Biochemist: Which surface of the target, a HIT domain-containing protein from Actinomycetota, does this 77-residue minibinder cover?

The target sequence is: MYDDADCVLCRVIEDGTYVVWRDDLVAVILNAFPYTSGHVMVLPVRHVGEVEEIAHDEVAPLWAAVAKAVVAIKAGYSPDGLNMGANIGRVAGAGIPGHFHVHVLPRWGADTNFMTSVAEARVLPEALPSSLERLRKAWPA

The starting binder is: QTEIERLIEIFIFIPEKALEEGSVKIWVTINKDHYDVYLMKPDEEDDTWEVRYMRLDKNGKILKSYEFEIPKDEEEQ

Modelled complex:
């Protein structure tokens, strides 16, 4: 049994400070420890940890939000490409396995090592509040 | 928005594919003219990830696909 009162992602969503966009079902938030500027996480508002526990009515909104995050990052950062993905549970190396989330982040560089692509993401020196404003401004309707 | 429609179509398909194969890591690299998709699950008998790789064109057609194994390393995401 997990306790959502201790979940940092639930607190970030409730706090709202670094929420790029949300509706009643899905939230898009900045990663507080980004590999690069523009690194967001897309997640259900509901505290669920496993992909098969995601409700039927959450699936399409979740992936639509991922797609919108891709558009916003392209518009805001003009990257060479993007990486996106999810690590499901502690076995997959998820930092917060009790709350499912999808990473979306820009990528720069011509050569992509698909084994380490997230770890080799370019670091841009941008403060979180500046990233927030940029992504909110670029967010598609 | 054609790109958003393509991405939604691919991303709806990825969770279904991951559940079918028992994958616990789902990663996509979005490139200019293609997508690289990585579906990975732990090999319970070895200290490796079993990886199914697919390269898709922008319409979602599989251009190539193969499987391989890589050593496990813990990487925080």
């Amino acid at each position: 049994m997990y306790d959502d009162a201790d979940c940092v992602l639930c607190r970030v969503i409730e706090d709202g400070t670094y929420v790029v966009w949300r509706d009643d079902l899905v939230a898009v938030i900045l990663n507080a420890f980004p590999y690069t500027s523009g690194h967001v996480m897309v997640l259900p508002v509901r505290h669920v940890g496993e992909v098969e526990e995601i409700a039927h009515d959450e699936v399409a909104p979740l992936w639509a939000a991922v797609a919108k995050a891709v558009v916003a990052i392209k518009a805001g950062y003009s990257p060479d490409g993007l990486n996106m993905g999810a690590n499901i549970g502690r076995v997959a190396g998820a930092g917060i396995p009790g709350h499912f989330h999808v990473h979306v982040l820009p990528r720069w560089g011509a050569d992509t090592n698909f084994m380490t692509s997230v770890a080799e993401a370019r670091v841009l020196p941008e403060a979180l509040p500046s990233s927030l404003e940029r992504l909110r401004k670029a967010w598609p309707a | 928005q054609t790109e958003i429609e393509r991405l939604i179509e691919i991303f709806i398909f990825i969770p279904e594919k991951a559940l079918e194969e028992g994958s616990v890591k789902i990663w996509v690299t979005i490139n200019k003219d293609h997508y690289d998709v990585y579906l990975m699950k732990p090999d319970e008998e070895d200290d490796t990830w079993e990886v199914r790789y697919m390269r898709l064109d922008k319409n979602g057609k599989i251009l190539k696909s193969y499987e391989f194994e890589i050593p496990k390393d813990e990487e925080e995401q």

Structural biologist: It covers a largely hydrophobic helical face and the neighbouring strand. The binder's first helix lies against that face, while its first strand pairs with the target's through backbone hydrogen bonds. All structures and binding effects here are computed, not measured.

Biochemist: Binder loop residue N31 hydrogen-bonds to target R107, and E76 in the second helix grazes target Y35, G93 and G95. Do N31->R and E76->L make the association less stable?

Structural biologist: No, predicted stability is about the same, so the starting design remains the template, our best so far. R31 hydrogen-bonds to the backbone of target T112 but brings positive charge near R107, effects that may cancel. L76 only brushes target V118.

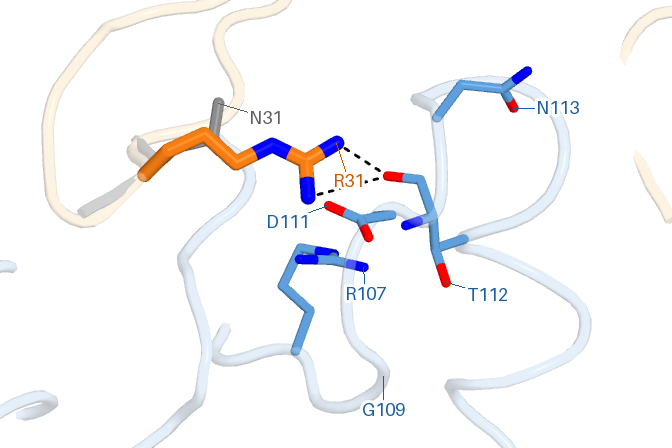
N31->R near target R107 and T112, with the old side chain gray, the new one orange and target residues blue. Each close-up shows one of several predicted models, with close polar atoms joined by dashes; the text follows the consensus of the predictions, so the two can differ.

Biochemist: In the binder's first helix, I8 rests on target A64, while loop residue S23 skims target I88. How do I8->A and S23->A affect the thermodynamic favourability of binding?

Structural biologist: It goes up in the prediction, and this variant becomes the template. Both alanines keep those contacts, and binder I4 now meets target K68. A smaller residue at position 8 may let the helix settle better, but neither edit is tested alone.

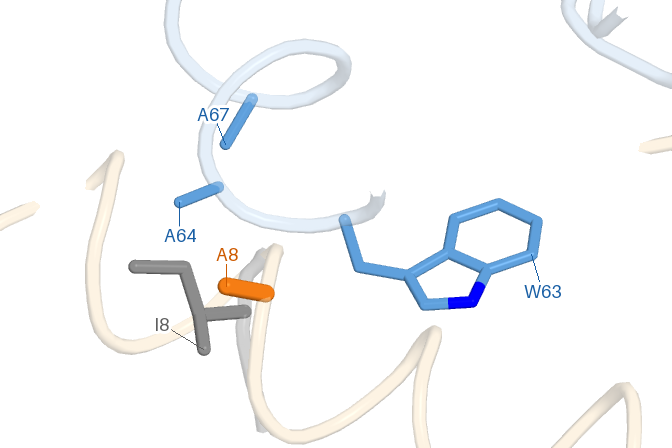
I8->A beside target W63, A64 and A67.

Biochemist: Binder A8 touches target A64. In the first strand, W27 contacts target M84, G85, H103, F114 and V118 and hydrogen-bonds to N87. Is A8->Q with W27->L enhancing, neutral or detrimental for affinity?

Structural biologist: Strongly enhancing, as modelled, and both edits enter the template. Q8 hydrogen-bonds to the backbone of target A60 and lies against W63 and A64, while L27 keeps only target F114. The gain could reflect glutamine's added anchoring, relief from a bulky tryptophan, or both.

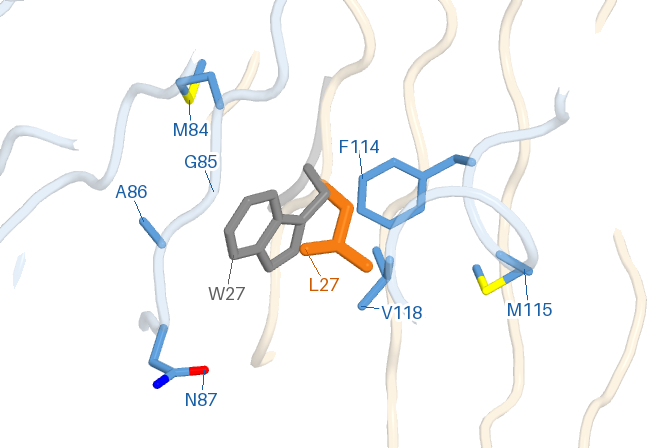
W27->L among target M84, G85, N87, F114 and V118.

Biochemist: Binder strand residue I26 pairs with the backbone of target A86 and leans on I88. Might the I26->M variant bind more poorly?

Structural biologist: No, binding is expected to be similar, and the template stays. Methionine keeps both contacts and reaches target W63, though the cost of ordering its flexible chain may offset the extra packing.

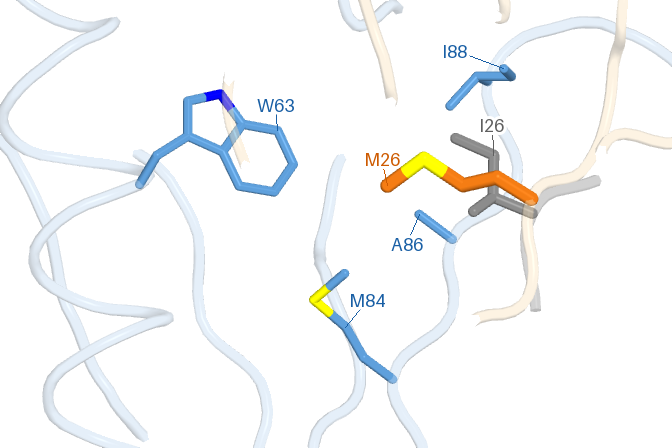
I26->M near target W63, M84, A86 and I88.

Biochemist: On that strand, L27 touches target F114, while I30 contacts target V70 and L82, pairing with the latter's backbone. Would L27->E and I30->Y strengthen the grip?

Structural biologist: No, they weaken the predicted grip and are dropped. Y30 retains isoleucine's contacts, but E27 leaves target F114 and just grazes M84. A charge may suit this hydrophobic patch poorly, although tyrosine's bulk could also matter.

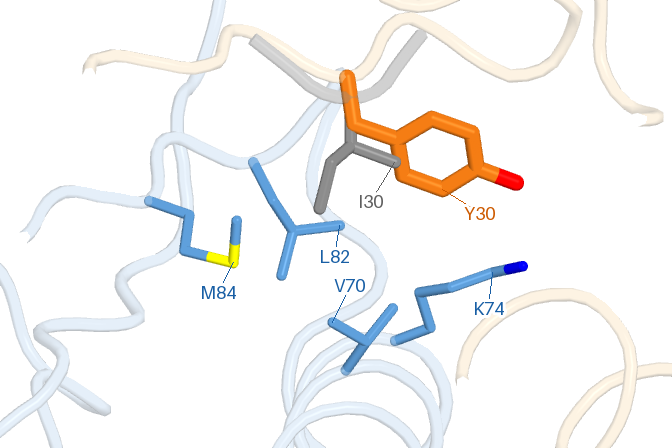
I30->Y beside target V70, K74, L82 and M84.

Biochemist: Binder helix residue F11 nestles among target W63, V66, A67, V70 and M84, and L27 meets target F114. With F11->M and L27->Y, is binding tighter or looser than the template's?

Structural biologist: Looser, by prediction, so neither is kept. M11 loses target A67 and V70, whereas Y27 keeps target F114, adds V118 and hydrogen-bonds to N83. Methionine probably fills the hollow less fully than the ring, but the two effects are not separated.

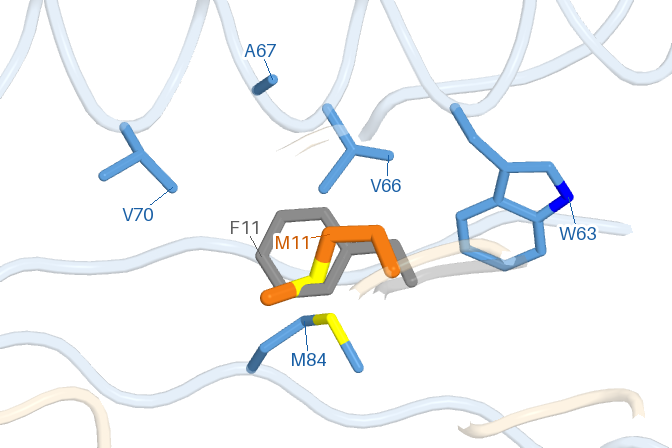
F11->M among target W63, V66, A67, V70 and M84.

Biochemist: Early in the binder's helix, I4 contacts target K68, V71 and P140, and strand residue K25 hydrogen-bonds to target N87. Do I4->W and K25->E make the association less stable?

Structural biologist: Yes, the computed association is far less stable, and the template stands. The variant cannot be placed reliably on the target, so its contacts are unknown. Tryptophan's bulk or the charge reversal could be responsible.

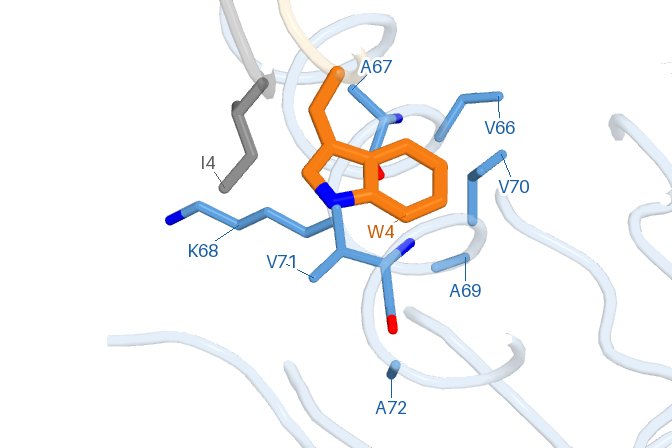
I4->W near target A67, K68 and V71, with the variant laid onto the template's pose.

Biochemist: Farther along the binder's helix, A18 has only marginal contact with target I88. What does A18->Y do to the favourability of binding?

Structural biologist: It falls sharply in the model, and the edit is discarded. Y18 finds no consistent partner, binder L7 and F11 lose target V70, and binder Q8 loses its hydrogen bond. This suggests that accommodating the large ring shifts the helix.

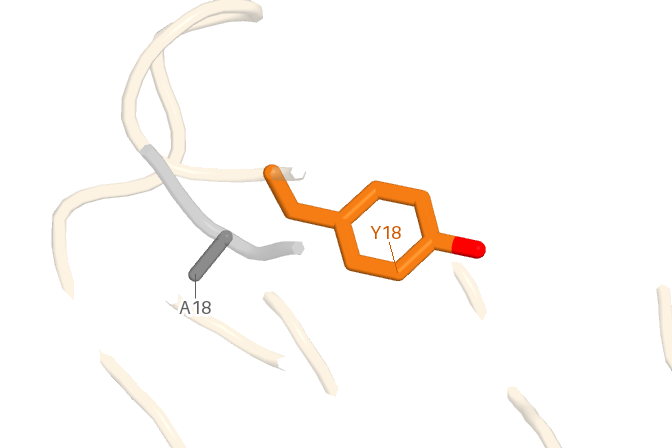
A18->Y, with the old binder laid onto the new pose and no target residue near enough to draw.

Biochemist: Binder A18 skims target I88, and V24, in the first strand, pairs with that residue's backbone. How would you classify A18->E with V24->I for affinity?

Structural biologist: Severely detrimental, according to the prediction, so the template is unchanged. No dependable arrangement of the complex emerges. Both side chains grow, so crowding is plausible, as is a poorly placed charge, but there are no contacts to confirm either.

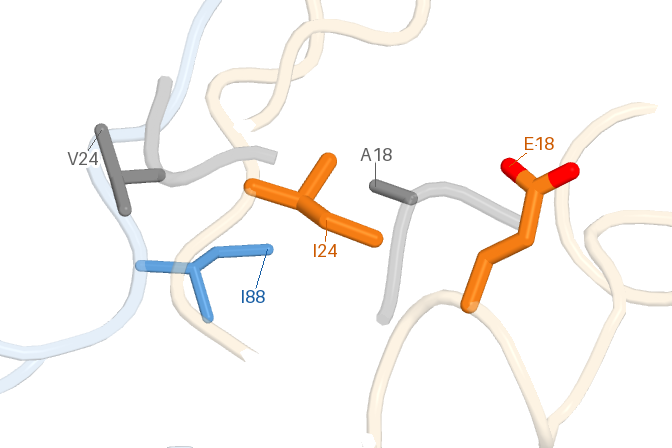
V24->I and A18->E near target I88.

Biochemist: Binder helix residue I12 lies against target V59 and W63, and V24 has its backbone pairing with target I88. Might I12->D with V24->F bind more poorly?

Structural biologist: Yes, much poorer binding is expected, and both are dropped. F24 keeps the pairing, but D12 scarcely reaches target W63. Binder Q8 loses its hydrogen bond, and binder L19 leaves target V51. A short carboxylate beside a hydrophobic surface, or the added ring, may unseat the helix.

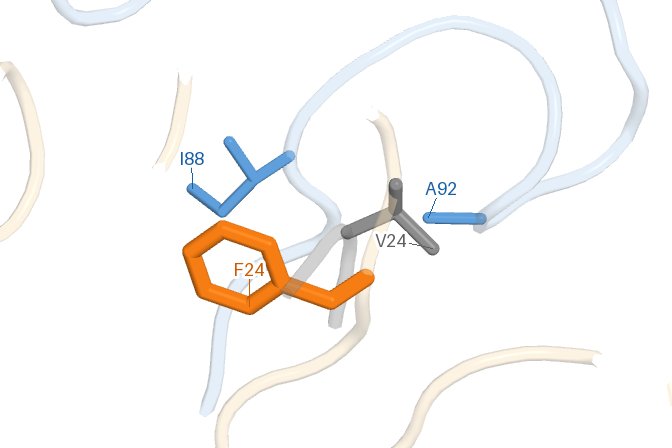
V24->F beside target I88 and A92.

Biochemist: Returning to binder F11, set among target W63, V66, A67, V70 and M84, would F11->I alone strengthen the grip?

Structural biologist: No, the modelled grip weakens, so F11 stays. Like methionine, isoleucine keeps target W63, V66 and M84 but misses A67 and V70. Hydrophobicity alone seems insufficient without the ring's breadth.

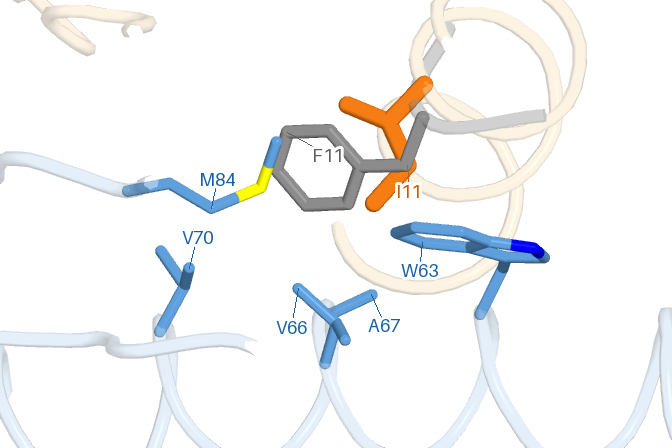
F11->I among target W63, V66, A67, V70 and M84.

Biochemist: Binder helix residue L7 covers target A67 and V70, and L27 touches target F114. Do L7->A and L27->F give tighter or looser binding?

Structural biologist: Neither; the variant is predicted to bind about as well, and the template holds. A7 hardly reaches target A67, and binder T29 loses its contacts with target N83 and R107. However, F27 contacts target F114 and V118, and binder M40 and I70 also meet F114, perhaps compensating.

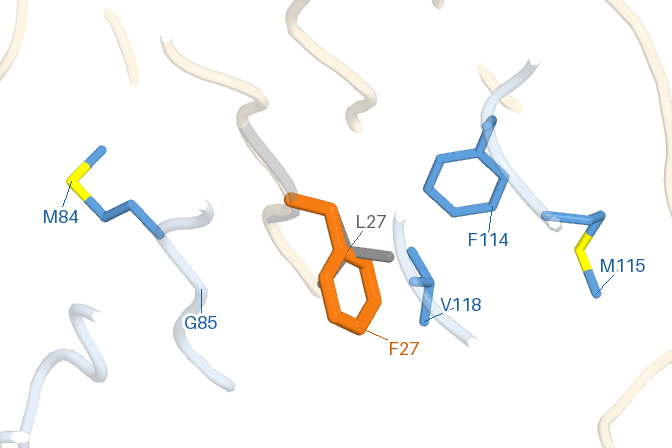
L27->F near target M84, F114, M115 and V118.

Biochemist: On the binder's strand, K25 hydrogen-bonds to target N87, and L27 rests on target F114. Does K25->R with L27->F destabilize the association?

Structural biologist: No, computed stability is about the same, and neither is adopted. Arginine preserves the charge and hydrogen bond, and F27 again adds target V118. With binder L7 intact there is still no gain, so the extra aromatic packing may be worth little.

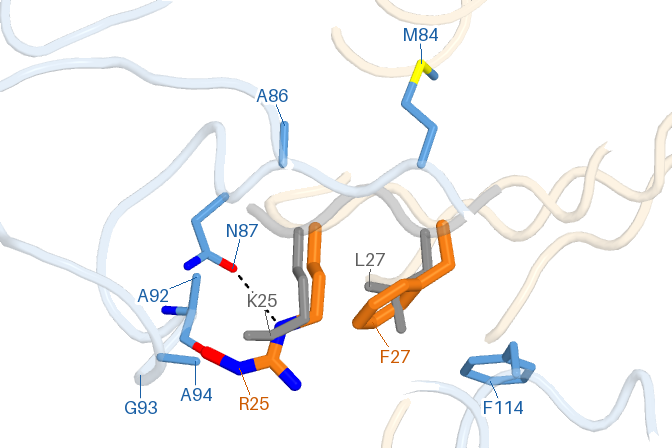
L27->F and K25->R near target M84, N87, A92 and F114.

Biochemist: In the binder's helix, I4 touches target K68, V71 and P140, and I12 touches target V59 and W63. How is binding favourability affected by I4->V and I12->E?

Structural biologist: It is essentially unaffected in the prediction, and the template remains. V4 keeps only target K68, and E12 only target W63, so the lost contacts appear dispensable. Glutamate, longer than aspartate, may lay its carbon chain on the ring while holding its charge clear.

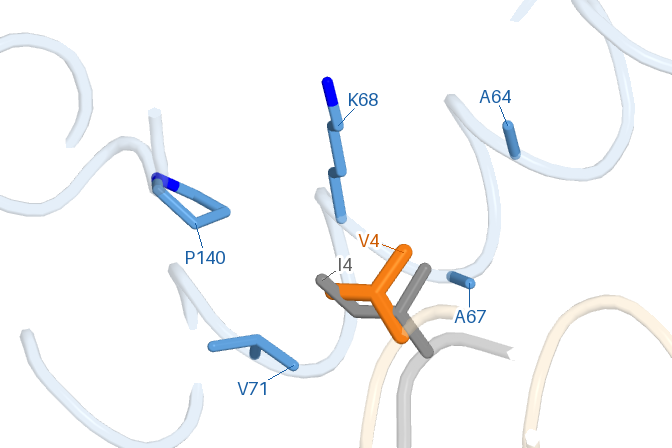
I4->V near target A67, K68, V71 and P140.

Biochemist: P15, within the binder's first helix, sits against target W63. Is P15->Y enhancing, neutral or detrimental for affinity?

Structural biologist: Enhancing, as computed, and it joins the template. Y15 keeps target W63 and extends to V51 and V59, so its ring probably covers hydrophobic surface that proline cannot reach. Binder V24 also gains a backbone hydrogen bond with target G89, and binder W49 meets target V91.

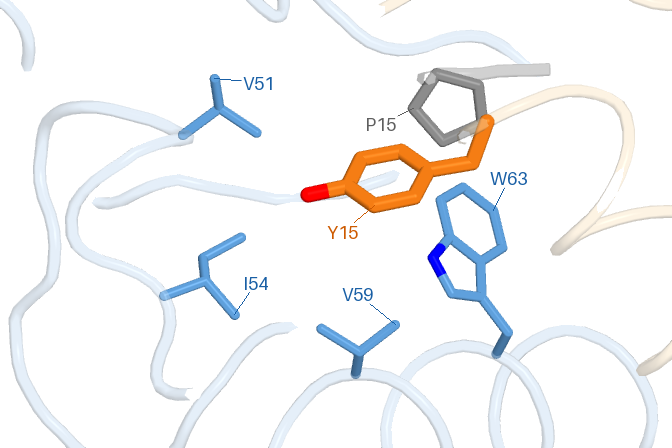
P15->Y among target V51, I54, V59 and W63.

Biochemist: Binder I4 now contacts target K68 and P140, while I26 pairs with target A86 and leans on I88. Might I4->A with I26->Q bind more poorly?

Structural biologist: No, similar binding is expected, and the template is retained. A4 touches target A67 instead, and Q26 keeps both strand contacts. Since methionine is also tolerated there, backbone pairing may matter more at position 26 than the side chain.

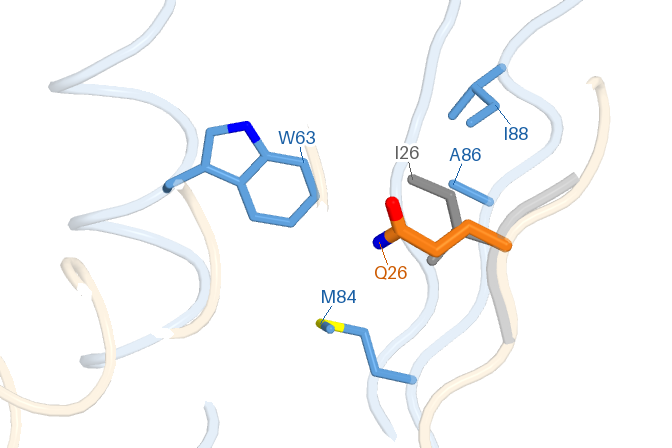
I26->Q near target W63, M84, A86 and I88.

Biochemist: Along the binder's strand, L27 meets target F114, while T29 hydrogen-bonds to target N83 and touches R107. Would L27->V and T29->W strengthen the grip?

Structural biologist: No, predicted binding stays roughly where it is, and neither is carried forward. V27 merely brushes target M84 and G85, W29 keeps only target R107, and binder K25 loses its hydrogen bond. A new bond from the backbone of binder V28 to target N83 may partly compensate.

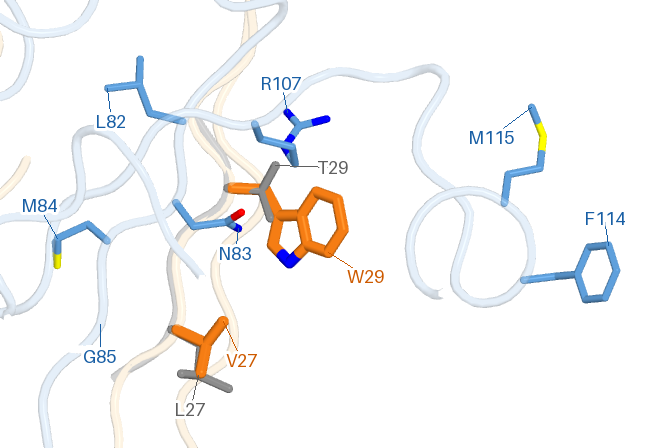
T29->W and L27->V near target N83, M84, R107 and F114.

Biochemist: Which design is best overall?

Structural biologist: The one carrying I8->Q, P15->Y, S23->A and W27->L relative to the start. It is predicted to bind far better, with a confidently modelled interface.

Its sequence is: QTEIERLQEIFIFIYEKALEEGAVKILVTINKDHYDVYLMKPDEEDDTWEVRYMRLDKNGKILKSYEFEIPKDEEEQ

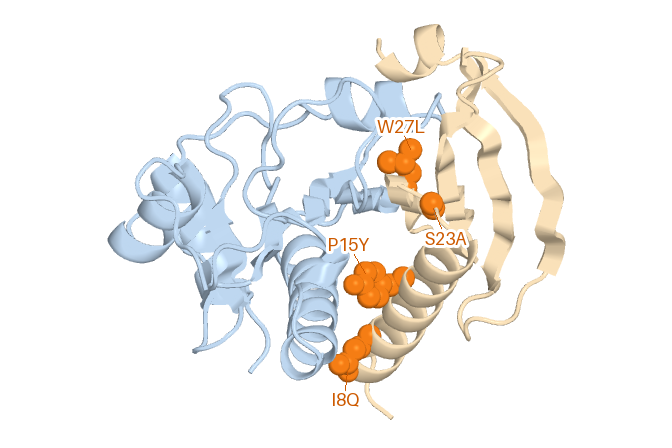
The final complex, with the target pale blue, the binder pale orange and side chains that differ from the start as orange spheres.

Biochemist: What does this target want from a binder?

Structural biologist: The predictions favor a helix that places broad aromatic rings, binder F11 and Y15, on the hydrophobic surface around target W63. Single edits support both. Glutamine at binder position 8, bonding to the backbone of target A60, and leucine at 27, against target F114, are favored as a pair.

They also favor keeping binder positions 24, 26, 28 and 30 paired with the backbones of target I88, A86, M84 and L82. Position 26 accepts methionine or glutamine, and within paired edits, position 4 tolerates smaller residues and 27 tolerates phenylalanine or valine.

The clearest things to avoid in the binder are losing the ring at 11 and adding bulk at 18. Larger residues at 4, 24 or 30, aspartate at 12, and glutamate at 18, 25 or 27 are also suspect, though each accompanies weaker predicted binding only alongside another edit.